# Designing a minibinder against a CobW/HypB/UreG domain

The target is a bacterial CobW/HypB/UreG nucleotide-binding domain-containing protein.

Target sequence: MGMKTKLILVGGFLGAGKTTLLGEAARQLSQTGRKVGLITNDQASELVDTVYLEQTGTEVSEVSGSCFSCNFPGFMEAIDHVNAHKPADIIIAEPVGSCTDLSATILQPLKEKFADKLSVAPLSVLVDPRQLTDILDGRTAGLHPSAAYILRKQLEEADLIVINKTDLLTPLAVEILKKRTAEEWPLASVYAISAKTGEGLAAWLHEAQQRTRAGTHLAEVDYDTYAEGEAVLGWLNATIELQSQGADWDTLGRNLLNSLRSRFDSLNAAIGHVKLLIATDKGYVIGNITGAKDSLDIRESAGTGRKAQLTLNARVQMEPDLLEGIVKEEIAKAQADKITATIAVLKCLKPGRSNPTYRYGTIVG

Starting binder sequence: GKILIQLSKHPEAVTFEEFEEILDDEGVDYERNEDEYRIEVSSKYKEKIIDIFVKQIKEGKFKPGYPPIVEEVD

The predicted pose of the binder on its target:
Amino acid sequence: MGMKTKLILVGGFLGAGKTTLLGEAARQLSQTGRKVGLITNDQASELVDTVYLEQTGTEVSEVSGSCFSCNFPGFMEAIDHVNAHKPADIIIAEPVGSCTDLSATILQPLKEKFADKLSVAPLSVLVDPRQLTDILDGRTAGLHPSAAYILRKQLEEADLIVINKTDLLTPLAVEILKKRTAEEWPLASVYAISAKTGEGLAAWLHEAQQRTRAGTHLAEVDYDTYAEGEAVLGWLNATIELQSQGADWDTLGRNLLNSLRSRFDSLNAAIGHVKLLIATDKGYVIGNITGAKDSLDIRESAGTGRKAQLTLNARVQMEPDLLEGIVKEEIAKAQADKITATIAVLKCLKPGRSNPTYRYGTIVG
Amino acid sequence: GKILIQLSKHPEAVTFEEFEEILDDEGVDYERNEDEYRIEVSSKYKEKIIDIFVKQIKEGKFKPGYPPIVEEVD
Repeated sequence: MGMKTKLILVGGFLGAGKTTLLGEAARQLSQTGRKVGLITNDQASELVDTVYLEQTGTEVSEVSGSCFSCNFPGFMEAIDHVNAHKPADIIIAEPVGSCTDLSATILQPLKEKFADKLSVAPLSVLVDPRQLTDILDGRTAGLHPSAAYILRKQLEEADLIVINKTDLLTPLAVEILKKRTAEEWPLASVYAISAKTGEGLAAWLHEAQQRTRAGTHLAEVDYDTYAEGEAVLGWLNATIELQSQGADWDTLGRNLLNSLRSRFDSLNAAIGHVKLLIATDKGYVIGNITGAKDSLDIRESAGTGRKAQLTLNARVQMEPDLLEGIVKEEIAKAQADKITATIAVLKCLKPGRSNPTYRYGTIVG
Repeated sequence: GKILIQLSKHPEAVTFEEFEEILDDEGVDYERNEDEYRIEVSSKYKEKIIDIFVKQIKEGKFKPGYPPIVEEVD
């Protein structure tokens, strides 16, 4: 009794900062003595999120090939894996950033079929304040309308809307945005946090752990529009082995992201996100960009060295073959800095239509 | 404390006169700071300023890219 693992599902669109949130949340919860497990999700393997979260020392399990909703048995296997050695007090799960309809396809079946194993937390949806502002203003957050549709549906189904990156805003601007958000989605409670600094996380984590009502409403989702929104963003995941006589890995990461941004901008290709992580035996650097101006964010340091592994993920509005070609060309430019870059794995695809294992039309409980 | 409402000098941005008219209509006392190009309001009006911003944004009164920037100080 009361020994069930609490499942906190954290949705949110590309660029919202879900991975940073999972890492910081795990750190804060572990400091209180809670055993935490993390589950990541992507259409393909070689996910930066998984590599990053593994650096934190927290148990991580990855579900790949499809969103949790389309591979519900795989999601349950990941939960079992995290719990295999010693049951976690809390599991925090990050679905694919372009997936929605999570209340109908994940929360309701969990509540109906797995109540004896799991306590389901309210659905949290993390959102970038600039994307949120654009959506509230009636725009598309710089995305194709079908991709912006997904972002709108994620917000529509949320129990908790969690505005991230408040370190970029004044406190009064945050209050204005919270009020606008609460007026637009009155069924959701609105929180404001900075996953980067940890500010505001305690209040959100308290609500996620204590609130007994979860999955209290469903969004109306047109699966044709949803499928189009998934398909317009080309998907690339790659692992590259790097060798040098003494490379500055932080500089390589910065240069690669800047070059990719420049190439995509010159083609008017909307950027969902581009992430990279360069790891060595002594540390790592992680970087990301979105479509937002001056969105380059680089954290940590991999220092200098002779060997590193680069993990690169891109979701960009272009055909997969073109995306692949551009990425290969930009990686090859490391040769000018006397860095040998060998592509170990590269997967590039256009996501297929969502085909969820379950899709409830009513609220359970 | 004070609330600082920083205006943009861009020709399409809301002017002092336009924003001050909004404040006058809402009964908010303010002081124009020409040197810093901003309007200053007592923090006692904080909730009303929030409501004003939400309303004006909803009505499309601020030019995208050039909205007033709001900050509470002290």

All structures and binding changes described here are computational predictions, not experimental observations.

1. The binder's Ile50, in its second helix, packs against the target's Leu172 and Ile176, while its loop residue Pro64 grazes the target's Arg139. Is Ile50Gln/Pro64Leu a gain or a loss for binding? Seemingly a large loss, so the starting design remains the parent, the design on which the next round builds. The model cannot place the variant confidently. A polar amide probably suits two hydrocarbon side chains poorly, though the loop change may also contribute.

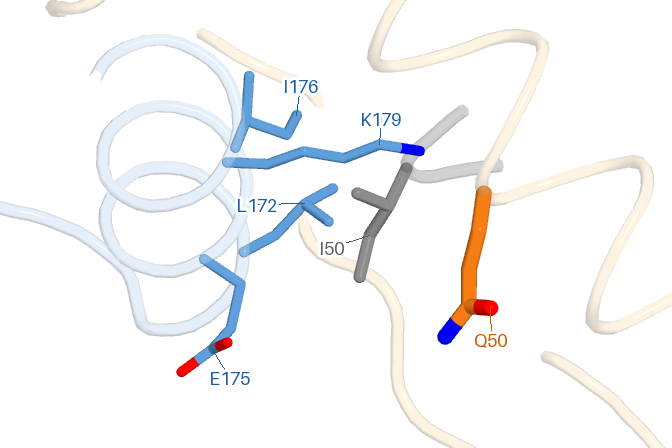
Ile50Gln beside the target's Leu172, Glu175, Ile176 and Lys179, with the old side chain gray, the new one orange and target residues blue. In every panel, a dashed line is a polar contact in that particular model; the discussion ignores those that don't recur across predictions.

2. Ile3, on the binder's first strand, rests on the target's Leu172, and Phe53, in the second helix, rests on the target's Ile176. Is Ile3Lys/Phe53Val expected to enhance or reduce affinity? It is expected to reduce it sharply. No reliable pose emerges. Adding a charge at one nonpolar contact while shrinking another could undermine both.

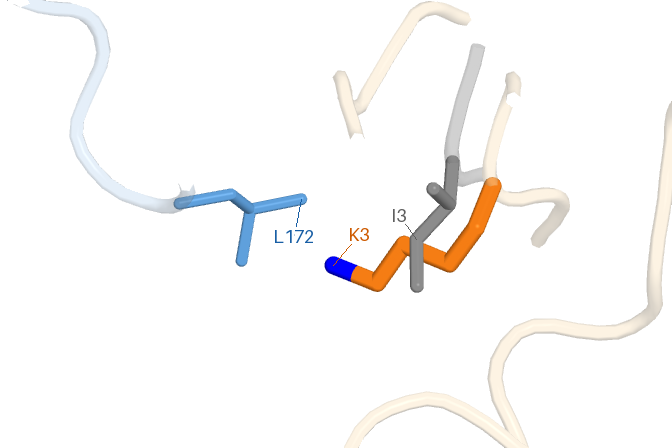
Ile3Lys near the target's Leu172.

3. The binder's Val54, in the second helix, lies against the target's Lys179 and Arg180, and Pro64 brushes the target's Arg139. Is there any binding benefit from Val54Ile/Pro64Gly? None; it is a predicted liability, and the parent stays. The variant's placement is uncertain. Isoleucine may crowd a snug site, or glycine may loosen a loop that proline holds in shape.

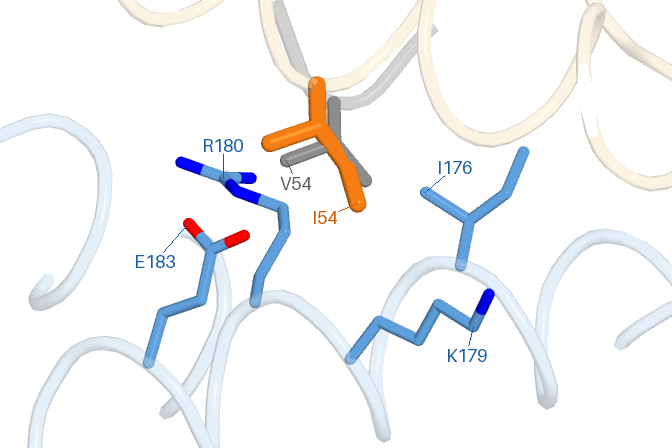
Val54Ile with the target's Ile176, Lys179, Arg180 and Glu183.

4. Ile3 touches the target's Leu172, and Ile57, farther along the second helix than Val54, packs against the target's Arg180. What is Ile3Trp/Ile57Gln likely to do to binding? Likely diminish it greatly. The model finds no convincing complex. Tryptophan may be too bulky, and glutamine offers less nonpolar surface to the arginine.

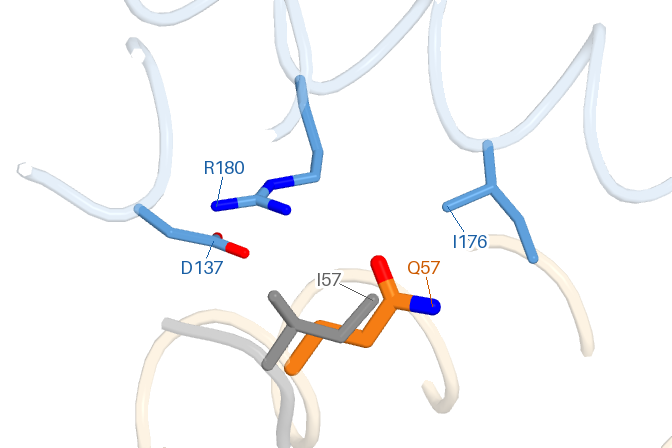
Ile57Gln with the target's Asp137, Ile176 and Arg180.

5. Phe53 meets the target's Ile176, and Ile57 meets its Arg180. Would you call Phe53Ile/Ile57Leu a gain or a loss? A predicted gain, and this variant becomes the parent. Both new side chains keep the old partners. The binder's Val54 now also reaches the target's Ile176, while its Glu71 loses contact with the target's Thr170. Both changes preserve nonpolar character and may let the helix settle better, but their contributions cannot be separated.

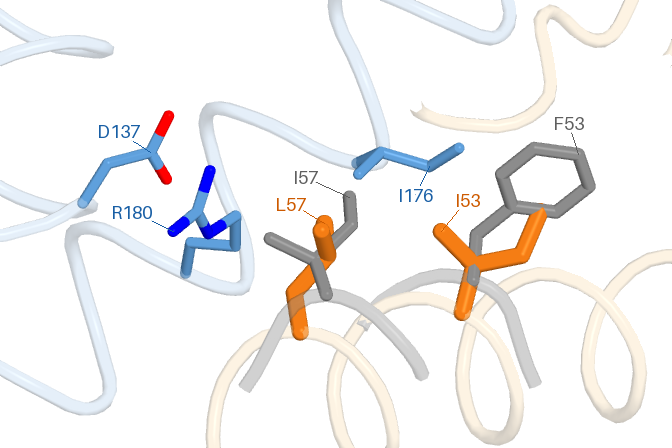
Ile57Leu and Phe53Ile with the target's Asp137, Ile176 and Arg180.

6. In this parent, Ile3 still contacts the target's Leu172, and Pro64 sits against its Asp137. Should Ile3Met/Pro64Lys raise or lower affinity? It is expected to lower it substantially. Met3 retains the Leu172 contact, but Lys64 finds no lasting partner. The binder's Lys46 gains a salt bridge to the target's Glu175, while Val54 leaves the target's Ile176 and Glu72 leaves its Leu172. The lost packing may outweigh the new charge pair.

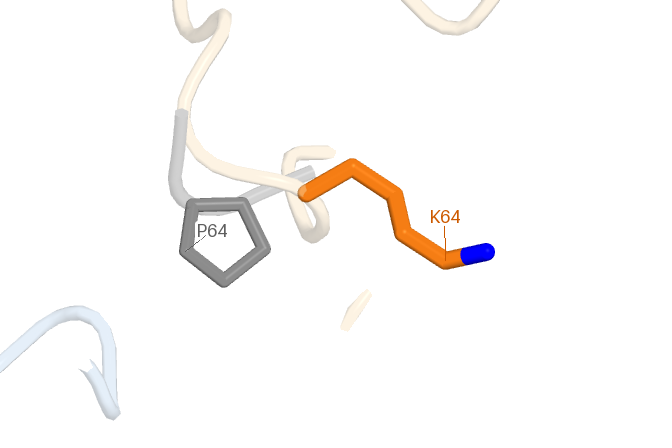
Pro64Lys, with the old binder laid onto the new pose and no target residue close enough to draw.

7. Lys58, in the binder's second helix, only skims the target's Glu183, and Pro64 packs against its Asp137. Does binding benefit from Lys58Ala/Pro64Ala? No, the model predicts weaker binding. Ala58 makes no consistent contact, Ala64 just grazes the target's Arg139, and the binder's Glu72 again leaves the target's Leu172. Trimming both side chains probably sacrifices peripheral contact, and perhaps loop rigidity.

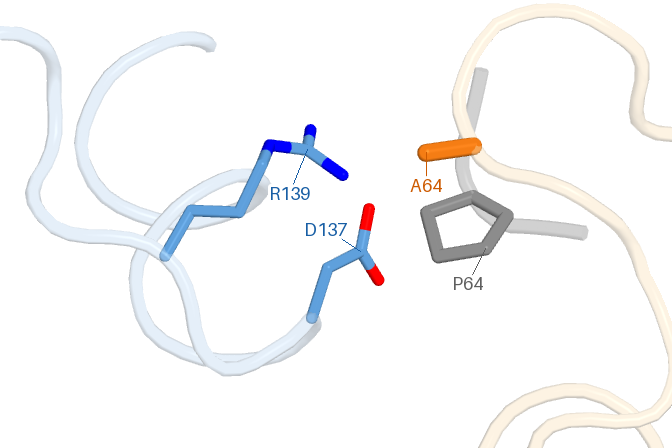
Pro64Ala near the target's Asp137 and Arg139.

8. Val54 nestles among the target's Ile176, Lys179 and Arg180, while Glu72, on the binder's fourth strand, touches the target's Leu172. What is the likely effect of Val54Thr/Glu72Gln on binding? Likely a steep decline. No dependable pose is found. Threonine resembles valine in shape but replaces a methyl with a hydroxyl, which may be costly in a packed site. The effect of neutralizing Glu72 is unresolved.

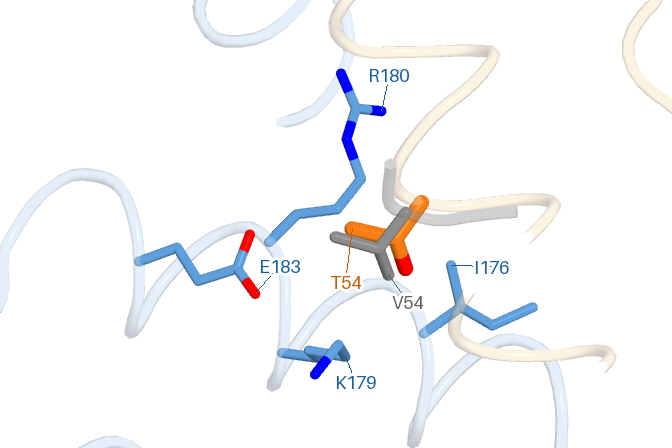
Val54Thr among the target's Ile176, Lys179, Arg180 and Glu183.

9. Asp51, in the binder's second helix, forms a salt bridge with the target's Lys179, and Lys58 lightly touches its Glu183. Is Asp51Asn/Lys58Phe a gain or a loss for binding? Seemingly a heavy loss. The binder's position becomes uncertain. Asparagine lacks the charge needed for the salt bridge, and phenylalanine may be ill suited to the charged surroundings of position 58.

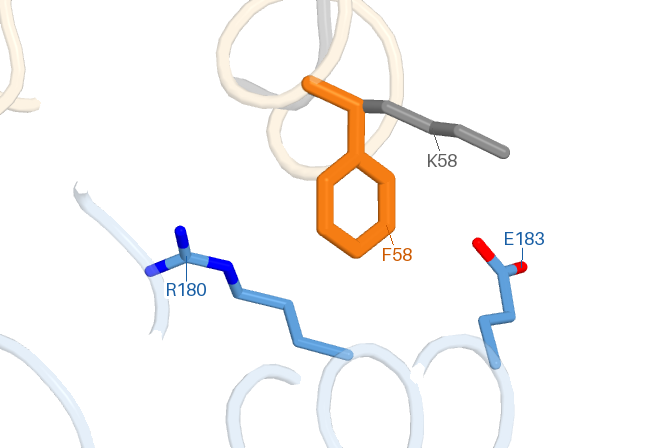
Lys58Phe near the target's Arg180 and Glu183, with the variant laid onto the earlier design's pose.

10. Lys58 skims the target's Glu183, and Glu72 lies against its Leu172. Would Lys58Arg/Glu72Arg be affinity-enhancing or affinity-reducing? It is expected to be strongly reducing. The model settles on no trustworthy arrangement. Reversing the charge at position 72 is the more drastic change, but the parent's contacts do not reveal the cause.

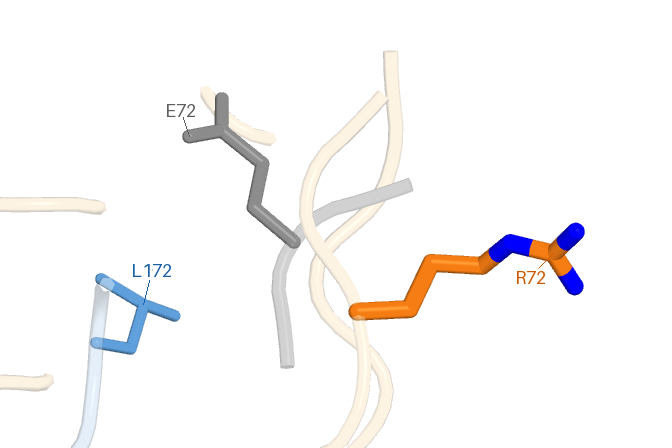
Glu72Arg near the target's Leu172, with the variant laid onto the earlier design's pose.

11. Ile3 contacts the target's Leu172, Val54 contacts its Ile176, Lys179 and Arg180, and the binder's loop residue Gly65 brushes the target's Arg139. Any binding benefit from Ile3Leu/Val54Ile/Gly65Ala? None; it is predicted to be a serious liability. Conservative as the changes are, no clear pose survives. Side-chain shape may matter at positions 3 and 54, or the loop may need a backbone geometry that favors glycine.

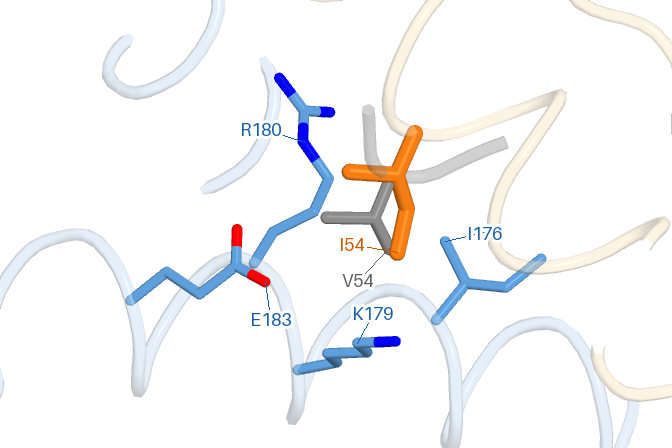
Val54Ile beside the target's Ile176, Lys179, Arg180 and Glu183.

12. Ile53 and Val54 share the target's Ile176, Val54 also meets its Lys179 and Arg180, and Glu72 touches its Leu172. What is Ile53Val/Val54Thr/Glu72Gln likely to do to binding? Likely weaken it severely. The complex cannot be modelled with confidence. Shortening position 53 does not rescue the pair from round 8, and may further thin the nonpolar cover over Ile176.

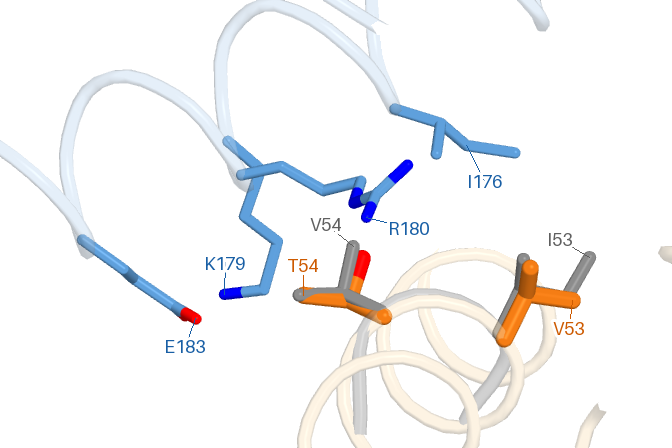
Val54Thr and Ile53Val with the target's Ile176, Lys179, Arg180 and Glu183.

13. Leu7, on the binder's first strand, has no regular contact with the target, while Ile53 packs against the target's Ile176. Do you read Leu7Phe/Ile53Phe as a gain or a loss? The prediction is a gain, making this the new parent. Phe7 stays off the target, the restored Phe53 meets Ile176, and the binder's Glu72 loses its contact with the target's Leu172. The contacts do not explain the improvement; Phe7 might act through the binder's own packing. Of the changes from round 5, only Leu57 remains.

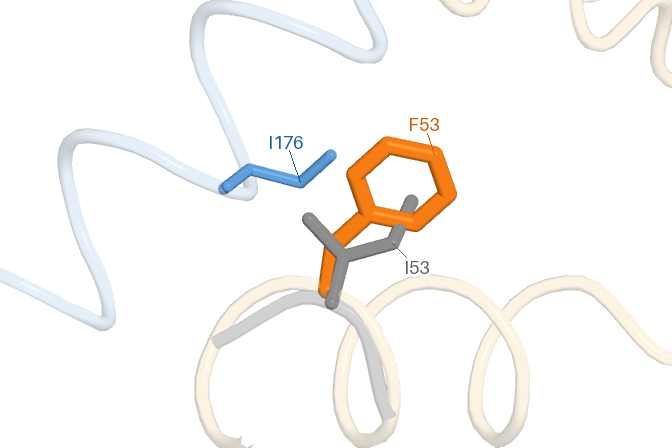
Ile53Phe beside the target's Ile176.

14. Val54 now packs against the target's Lys179 and Arg180, Leu57 meets Arg180, and Pro64 has no stable target contact. Is Val54Leu/Leu57Ile/Pro64Leu expected to enhance or reduce affinity? It is expected to reduce it markedly. No credible pose results. The starting design accommodates Ile57, so a loss this large more plausibly involves crowding at position 54 or a reshaped loop.

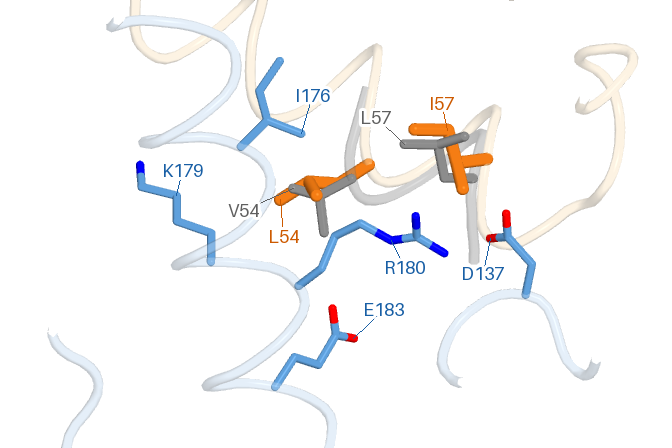
Val54Leu and Leu57Ile with the target's Asp137, Ile176, Lys179, Arg180 and Glu183.

15. Lys58 makes no persistent target contact in this parent, and Glu71, on the fourth strand, rests against the target's Thr170. Does Lys58His/Glu71Gln bring any binding benefit? No, it carries a predicted cost. His58 also lacks a partner, and Gln71 keeps the Thr170 contact, so the contacts leave the decline unexplained.

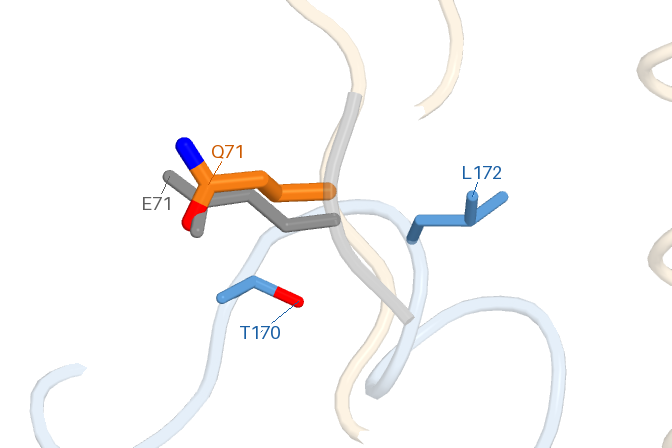
Glu71Gln near the target's Thr170 and Leu172.

16. Three residues of the second helix cover the target's nonpolar patch: Lys46 on Leu172, Ile50 on Leu172 and Ile176, and Phe53 on Ile176. How is Lys46Glu/Ile50Val/Phe53Ile likely to affect binding? It likely diminishes it a great deal. The binder has no well-defined placement. Ile53 is tolerated in round 5, so suspicion falls more on the shorter Val50 and on Glu46, which could repel the target's Glu175.

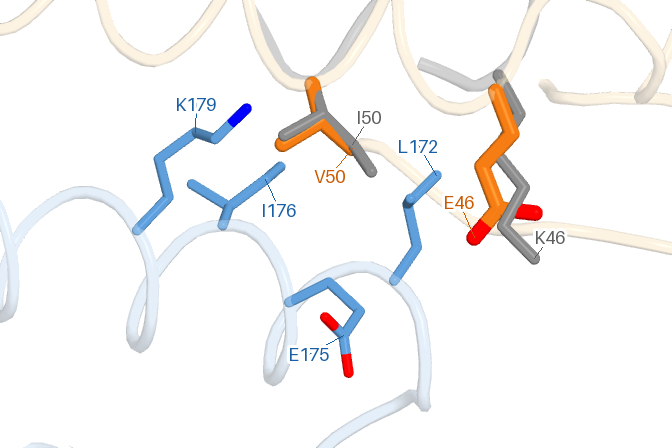
Ile50Val and Lys46Glu with the target's Leu172, Glu175, Ile176 and Lys179.

17. Glu17 in the binder's first helix, Lys58 in its second and Pro67 in a loop all lack steady contact with the target. Is Glu17Asp/Lys58Asn/Pro67Glu a gain or a loss for binding? Seemingly a gain, and all three changes are kept. Asn58 forms a hydrogen bond with the target's Arg180, Asp17 stays clear of the target, and Glu67 comes near the target's like-charged Asp137. The hydrogen bond is a plausible source of the improvement, perhaps offsetting some repulsion, but no variant tests it alone.

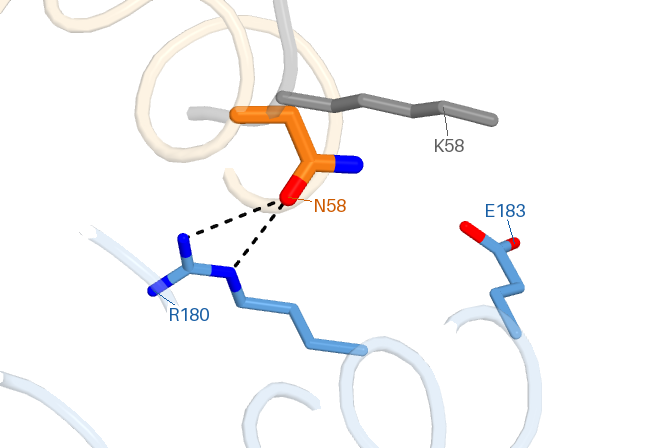
Lys58Asn beside the target's Arg180 and Glu183.

The best design is the one from round 17, which differs from the start by Leu7Phe/Glu17Asp/Ile57Leu/Lys58Asn/Pro67Glu. It is predicted to bind far better than the start, and its interface is modelled with confidence.

Final binder sequence: GKILIQFSKHPEAVTFDEFEEILDDEGVDYERNEDEYRIEVSSKYKEKIIDIFVKQLNEGKFKPGYEPIVEEVD

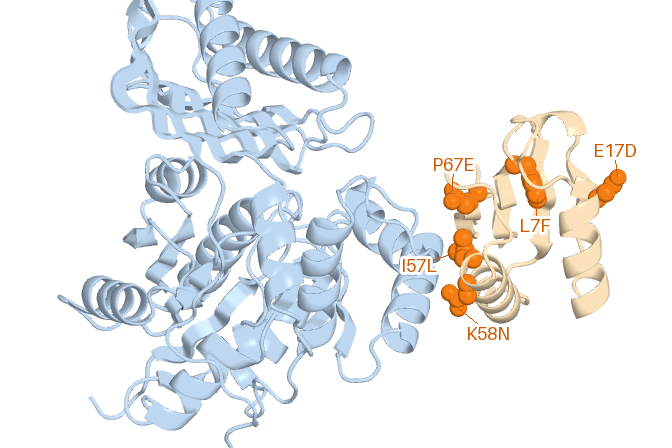
The whole final complex, with the target pale blue, the binder pale orange and side chains that differ from the start as orange spheres.

What does this target want from a binder? Because every round combines changes, preferences at single positions are inferences. The predictions favor close nonpolar packing along one target helix: the binder's Ile3, Ile50 and Val70 on Leu172, and its Ile50, Phe53 and Val54 on Ile176. Position 53 also accepts isoleucine. Position 54 appears to need a small nonpolar side chain, and leucine suits position 57 against the target's Arg180.

Around this core, the predictions favor an acidic residue at binder position 51 for the target's Lys179, an asparagine at 58 to hydrogen-bond with its Arg180, and a retained Lys46 beside its Leu172. The fourth strand holds the target's Thr170 through a backbone hydrogen bond from Val70 and packing from Glu71.

The predictions argue against polar or shortened side chains over Leu172 and Ile176, extra bulk or a hydroxyl at binder position 54, and loss of the Asp51 salt bridge. Even conservative replacements deserve caution: every variant that alters the binder's Ile3, Ile50, Val54, Pro64 or Glu72 is predicted to bind more weakly than its parent.